Scientist: This site on 2-aminomuconate deaminase mixes acidic and basic side chains across helices, strands and loops. A binder has to cover that surface while compensating polar groups for the water they lose.

The target sequence is: MSKNGEAFILDDRARALANYPHMRKAGDFLFVSGISSRRPDNTYEGVHVDENGKVTLNIEQQTRAVIENIRTILKSAGADLENIIDLTVFLVDMKDYNGFNLAYNDYFKIETGPTRTTVAVHQLPNPNLLIEIKATALCNK

The starting design, a 66-residue minibinder, is: MKKEKEKFIWKLRDELRAAFSKLSFKLYKKLKKAGFSEEKQREIGNKAIRKFYKFKKKLFDFLESQ

How are substitutions in the binder judged?

Colleague: Each trial is compared with the current lead, the best design so far. All structures and outcomes here are computed predictions, not measurements.

Scientist: Binder R50, in helix 2, forms a salt bridge with target E60. What does R50V do?

Colleague: It is predicted to impair binding. The variant cannot be placed reliably on the target, so its contacts are uncertain. Valine cannot pair with an acid, which may be the cause. The starting design stays.

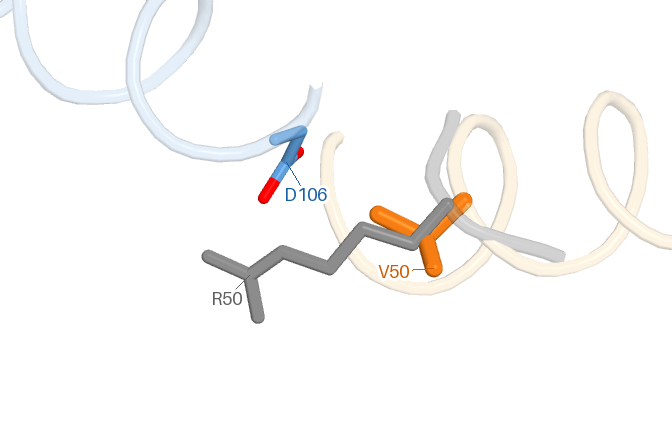
R50V near target D106, with the old binder overlaid on the new pose, the old side chain gray, the new one orange and the target residue blue. In every panel, a dashed line is a polar contact in that particular model; a bond that most other predictions lack is treated as absent in the text.

Scientist: In helix 1, F25 rests against target strand residues H48 and V49. What about F25D?

Colleague: The modelled interface improves greatly, and this becomes the current lead. D25 forms a salt bridge with target R39 and a hydrogen bond with H48, while binder R17 and S21 gain hydrogen bonds to the target's A65 backbone and E45, respectively. This patch apparently prefers a polar, oppositely charged partner to an aromatic ring.

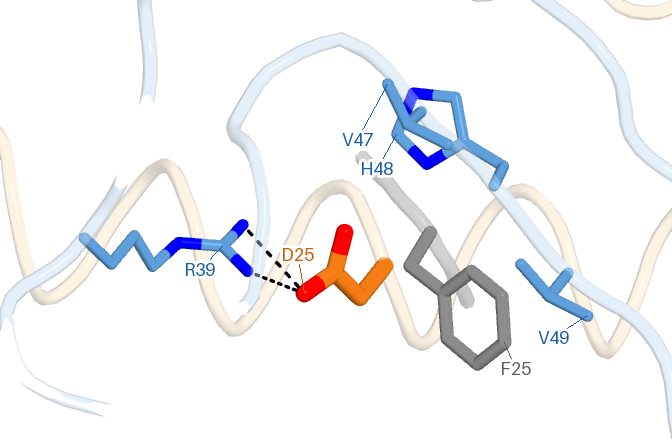
F25D with target R39, V47, H48 and V49.

Scientist: N46 in helix 2 hydrogen-bonds to target N58 and lies against E60. How does N46Y fare?

Colleague: Predicted binding is sharply reduced. Tyrosine touches both residues but loses the hydrogen bond, and binder Q41 and R42 lose theirs to target T56 and the L57 backbone. The ring is probably too bulky for this polar network.

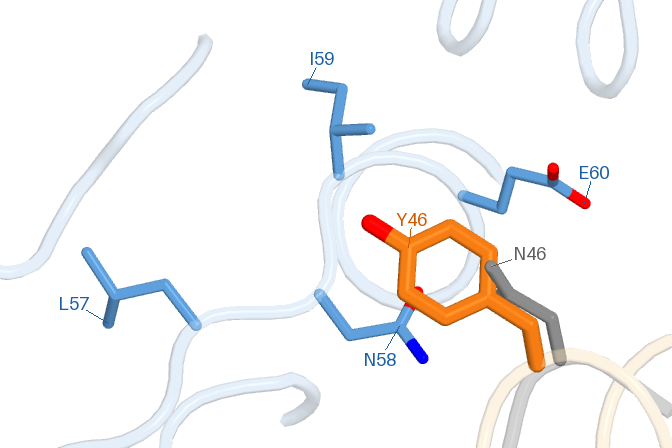
N46Y with target L57, N58, I59 and E60.

Scientist: K32 in helix 1 leans on target D50. What happens with K32I?

Colleague: Predicted binding is essentially unchanged, so lysine stays. Isoleucine also rests on D50, suggesting that the positive charge adds little here.

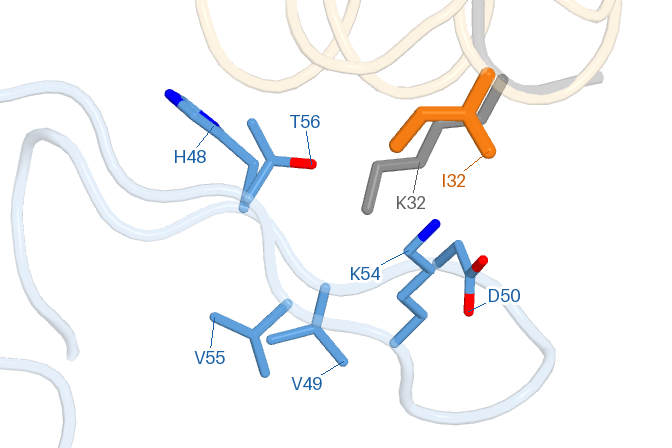
K32I beside target H48, D50 and T56.

Scientist: Binder R17 pairs with target E45, hydrogen-bonds to N69 and the A65 backbone, and lies by E68 and R13. Binder K29 grazes target V49, binder E38 grazes target V55 and T56, and binder N46 bonds to target N58. What of R17E+K29W+E38Q+N46H?

Colleague: The modelled interface deteriorates severely, leaving no trustworthy binding arrangement. Placing an acid at position 17, near target E45 and E68, plausibly causes repulsion, but no single substitution can be blamed.

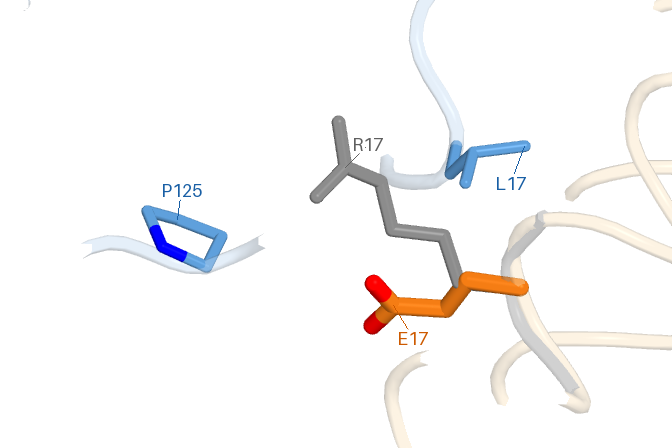
R17E near target L17 and P125, with the old binder overlaid on the new pose.

Scientist: Y28 in helix 1 covers target H48 and T56 and hydrogen-bonds to N58. And Y28Q?

Colleague: Predicted binding is reduced. Glutamine keeps only the H48 contact, and binder Q41 and R42 lose their hydrogen bonds. Tyrosine's rigid ring and hydroxyl seem to span this stretch in a way glutamine cannot.

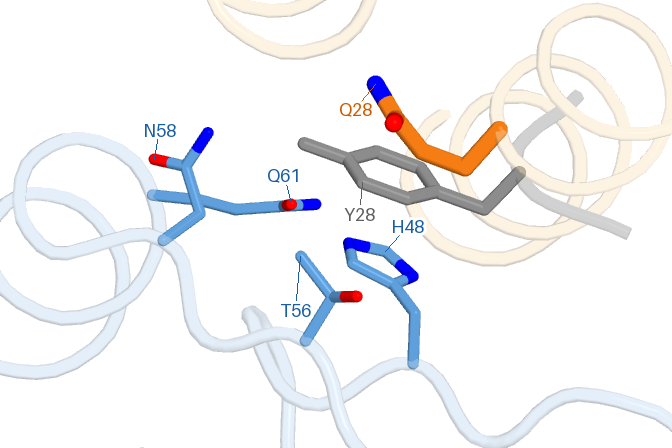
Y28Q with target H48, T56, N58 and Q61.

Scientist: Consider W10T+D14P+I49E+K56W. W10 touches target T72 and K75, D14 pairs with target R13, I49 meets target Q61, and K56 pairs with target E68. What follows?

Colleague: Predicted binding is about the same, and the set is not kept. T10 and P14 only brush the target, E49 contacts target Q61 and R64, and W56 lies on target E68. Both salt bridges go, while binder Y28 and Y53 gain hydrogen bonds to target Q61 and the D106 backbone. Gains may offset losses.

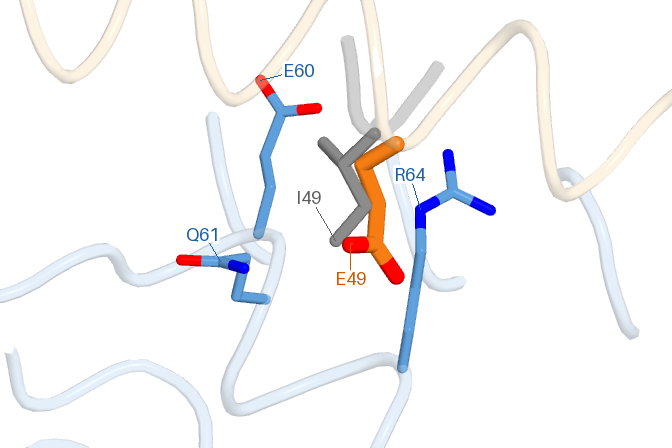
I49E with target E60, Q61 and R64.

Scientist: Y53 in helix 2 lies across target helix residues R64 and E68. What does Y53I give?

Colleague: It is predicted to impair binding. Isoleucine reaches only R64, and binder R17 and D25 each lose a hydrogen bond. Similar losses are tolerated in the previous trial, so they are an incomplete explanation. The broad ring may simply fit better.

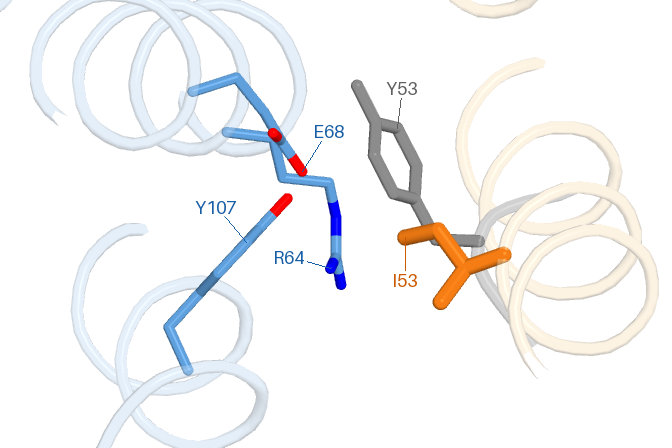
Y53I with target R64, E68 and Y107.

Scientist: R42 in helix 2 hydrogen-bonds to the backbone of target L57. How about R42F?

Colleague: Predicted binding is greatly reduced. Phenylalanine sits against target T56, L57 and N58 but cannot donate a hydrogen bond. It likely covers a polar backbone group without satisfying it.

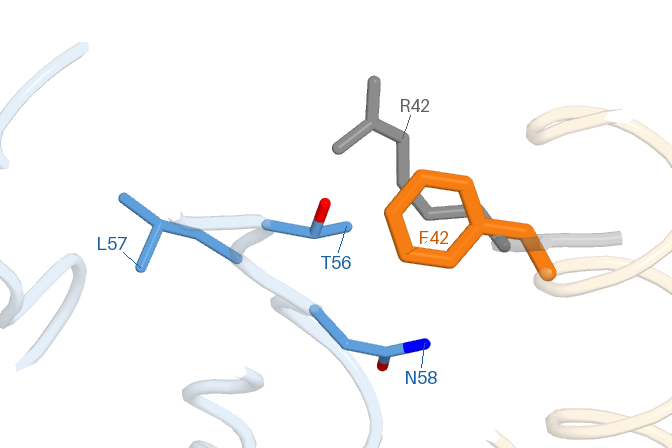
R42F with target T56, L57 and N58.

Scientist: Back at binder K32, which touches target D50, what does K32S do?

Colleague: Predicted binding is improved, and S32 joins D25 in the current lead. Serine keeps the contact and adds a hydrogen bond to D50, while binder E38 settles against target K54. Since isoleucine brings no gain, the hydroxyl probably matters more than the removal of lysine.

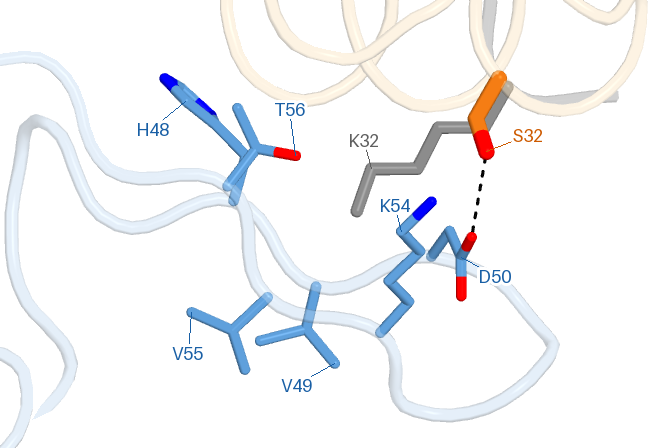
K32S beside target H48, D50 and K54.

Scientist: Now W10 touches target R71, T72 and K75, D14 pairs with target R13, S32 bonds to target D50, and Y53 covers target R64 and E68. What about W10F+D14K+S32K+Y53F?

Colleague: The modelled interface deteriorates. F10 keeps target T72 and K75, K14 pairs with target D12, K32 hydrogen-bonds to target T56 instead of D50, and F53 meets target R64, D106 and Y107. Undoing the serine likely contributes, though this trial cannot separate the effects.

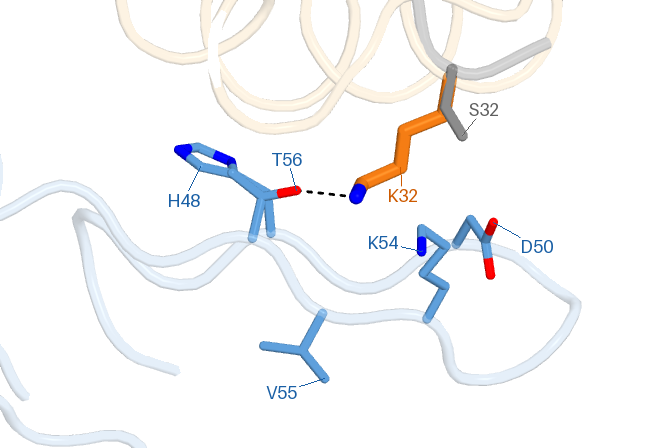
S32K beside target H48, D50 and T56.

Scientist: I49 in helix 2 sits against target Q61 and R64. What comes of I49L?

Colleague: It is predicted to improve binding and is carried forward. Leucine retains both contacts and also reaches target E60. The two side chains are isomers, so branching farther from the backbone presumably fits better against the carbon stems of these polar residues.

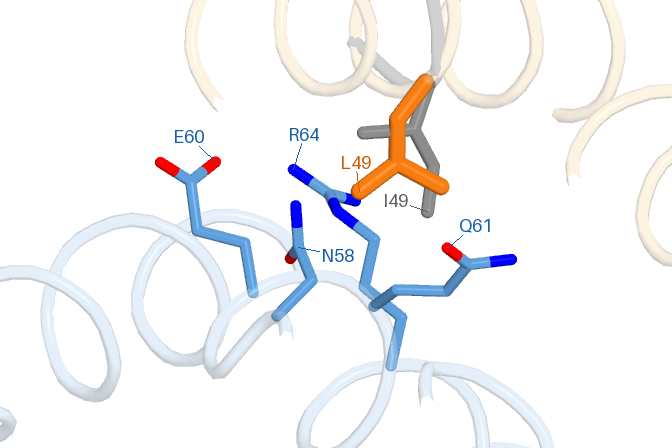
I49L with target N58, E60, Q61 and R64.

Scientist: D14 in helix 1 has a salt bridge to target loop residue R13. And D14E?

Colleague: Predicted binding is effectively unchanged, so aspartate stays. Glutamate keeps the bridge and hydrogen-bonds to target T72, but also approaches the target's acidic E68. Those effects may cancel.

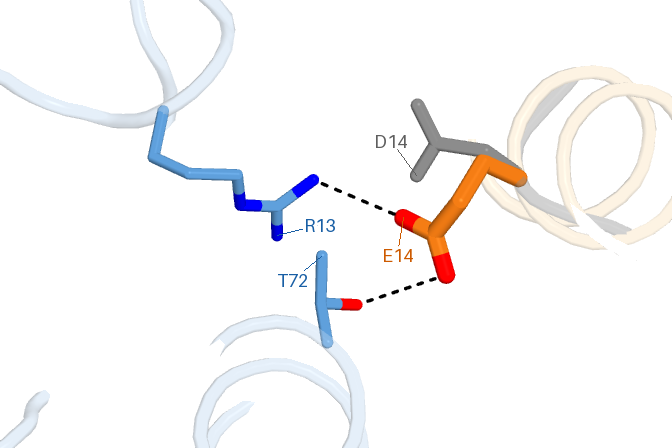
D14E with target R13 and T72.

Scientist: Binder R42 currently touches target T56 and bonds to the L57 backbone. How does R42N compare?

Colleague: The modelled interface holds level, and the current lead stands. Asparagine keeps the backbone bond and adds one to target N58, while binder S24 loses its bond to target Q61. This suggests that hydrogen bonding matters more here than positive charge.

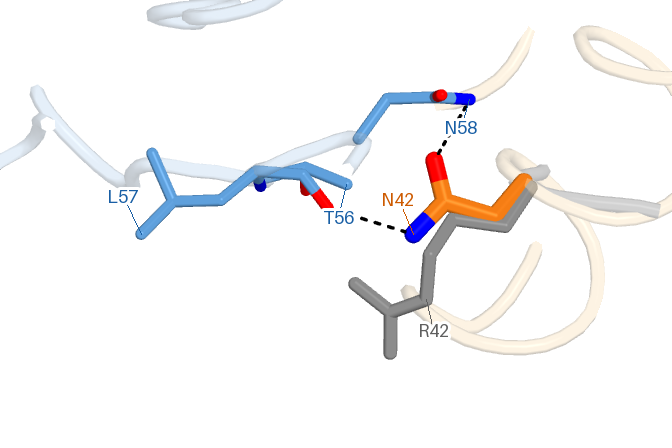
R42N with target T56, L57 and N58.

Scientist: K40 in helix 2 has no consistent contact with the target. What does K40Q do?

Colleague: It leaves predicted binding about the same and is not kept. Glutamine finds no lasting partner either, as expected outside the interface.

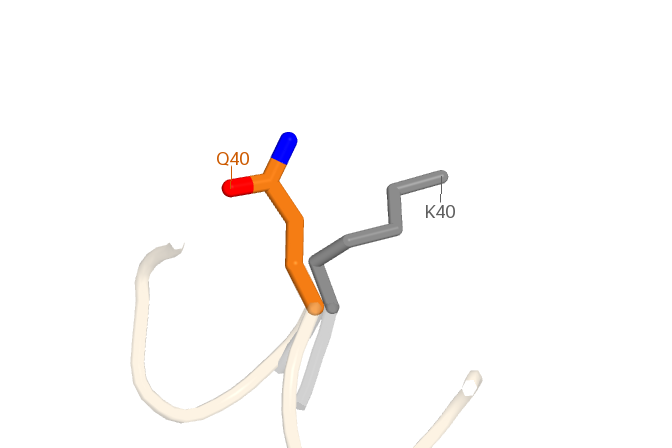
K40Q, with no target residue close enough to draw.

Scientist: Take W10T+D14L+R42N+K47V. W10 rests on target R71 and K75, D14 pairs with target R13, R42 contacts target T56 and L57, and K47 has no regular partner. What is the result?

Colleague: The modelled interface improves, and all four enter the current lead. T10 skims target K75, L14 lies against target R13, N42 bonds to target N58 and the L57 backbone, and V47 remains unengaged. Binder R13 and R50 gain packing against target R71 and L102, respectively, though several polar contacts disappear. R42N alone is neutral, so the gain presumably involves the others, but the contacts do not show which.

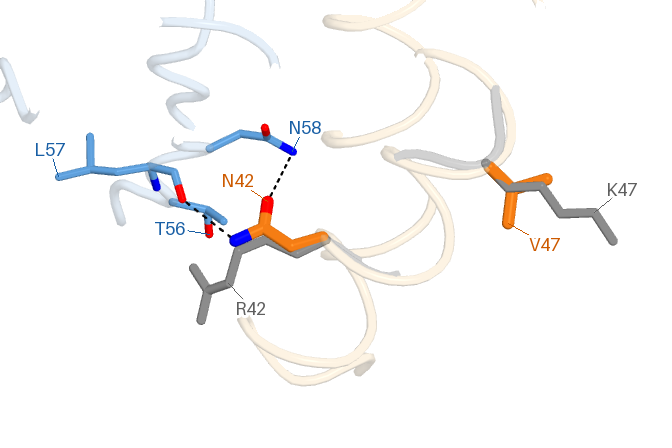
R42N and K47V with target T56, L57 and N58.

Scientist: With binder N42 bonded to target N58 and the L57 backbone, what does N42E do?

Colleague: Predicted binding is reduced. Glutamate makes only glancing contact with target L57, N58 and I59, and both hydrogen bonds vanish. Arginine and asparagine can donate hydrogen bonds, whereas charged glutamate and phenylalanine cannot, which would explain the pattern at this position.

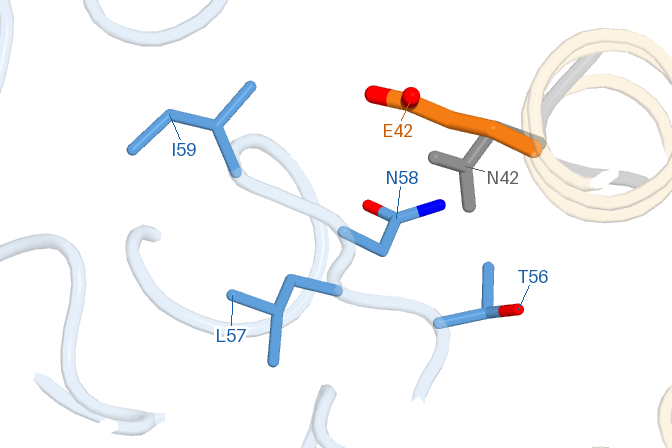
N42E with target T56, L57, N58 and I59.

Scientist: R17 in helix 1 pairs with target E45, rests on E68 and hydrogen-bonds to N69. What about R17K?

Colleague: This substitution is predicted to impair binding. Lysine keeps the salt bridge and touches target A65 and E68, but loses the N69 bond. Binder S21 also switches from target R39 to E45. Charge alone seems insufficient, probably because arginine's forked guanidinium group can serve several partners at once.

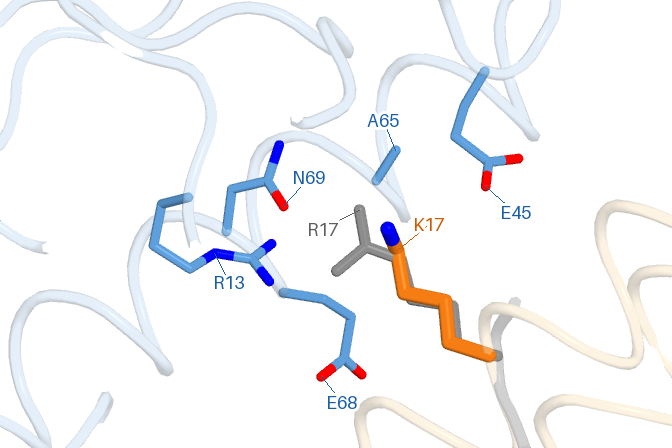
R17K with target R13, E45, A65, E68 and N69.

Scientist: E38 in helix 2 lies against target strand residues K54 and T56. How does E38Q fare?

Colleague: Predicted binding is more or less unchanged, so glutamate stays. Glutamine keeps both contacts and adds hydrogen bonds to target T56 and the V55 backbone. These may merely replace bonds to water.

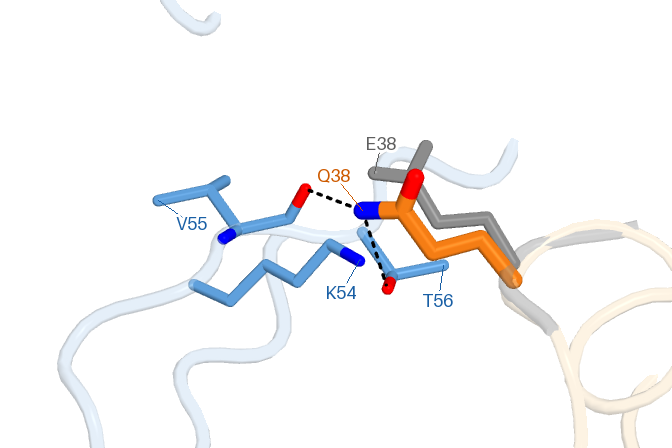
E38Q with target K54, V55 and T56.

Scientist: Which design is best overall?

Colleague: The one carrying W10T+D14L+F25D+K32S+R42N+K47V+I49L. Its predicted binding is greatly improved over the start, and its interface is modelled with confidence.

Its sequence is: MKKEKEKFITKLRLELRAAFSKLSDKLYKKLSKAGFSEEKQNEIGNVALRKFYKFKKKLFDFLESQ

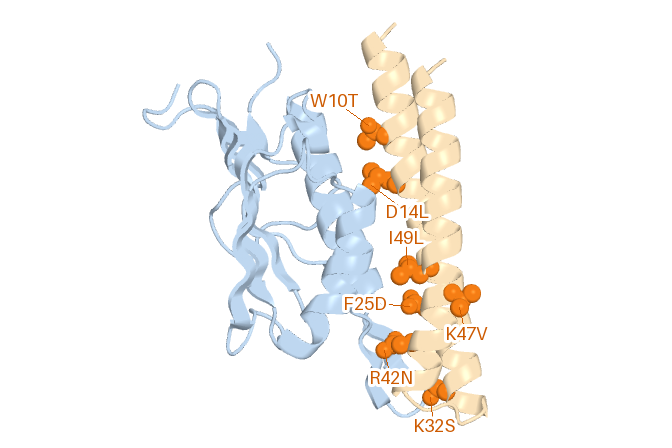
The final complex, with the target pale blue, the binder pale orange and side chains that differ from the start as orange spheres.

Scientist: What does this target want from a binder?

Colleague: The predictions favor well-matched polar groups supported by close packing. On binder helix 1, that means arginine at 17 for target E45 and N69, aspartate at 25 for target R39 and H48, tyrosine at 28 across target H48, T56 and N58, and serine at 32 for target D50.

On helix 2, they favor a hydrogen-bond donor at 42 for the target's L57 backbone and a compact asparagine at 46 for its N58. Leucine at 49 and tyrosine at 53 cover the target helix around Q61, R64 and E68, while arginine at 50 pairs with its E60. Binder positions 38 and 40 tolerate glutamine, and 10 and 14 appear permissive, mostly on the evidence of combined substitutions.

The predictions argue against aromatic rings at the polar positions 25, 42 and 46, an acid at 42, trading the tyrosines at 28 and 53 for smaller side chains, and giving up the arginines at 17 and 50. Extra hydrogen bonds alone do not guarantee better predicted binding.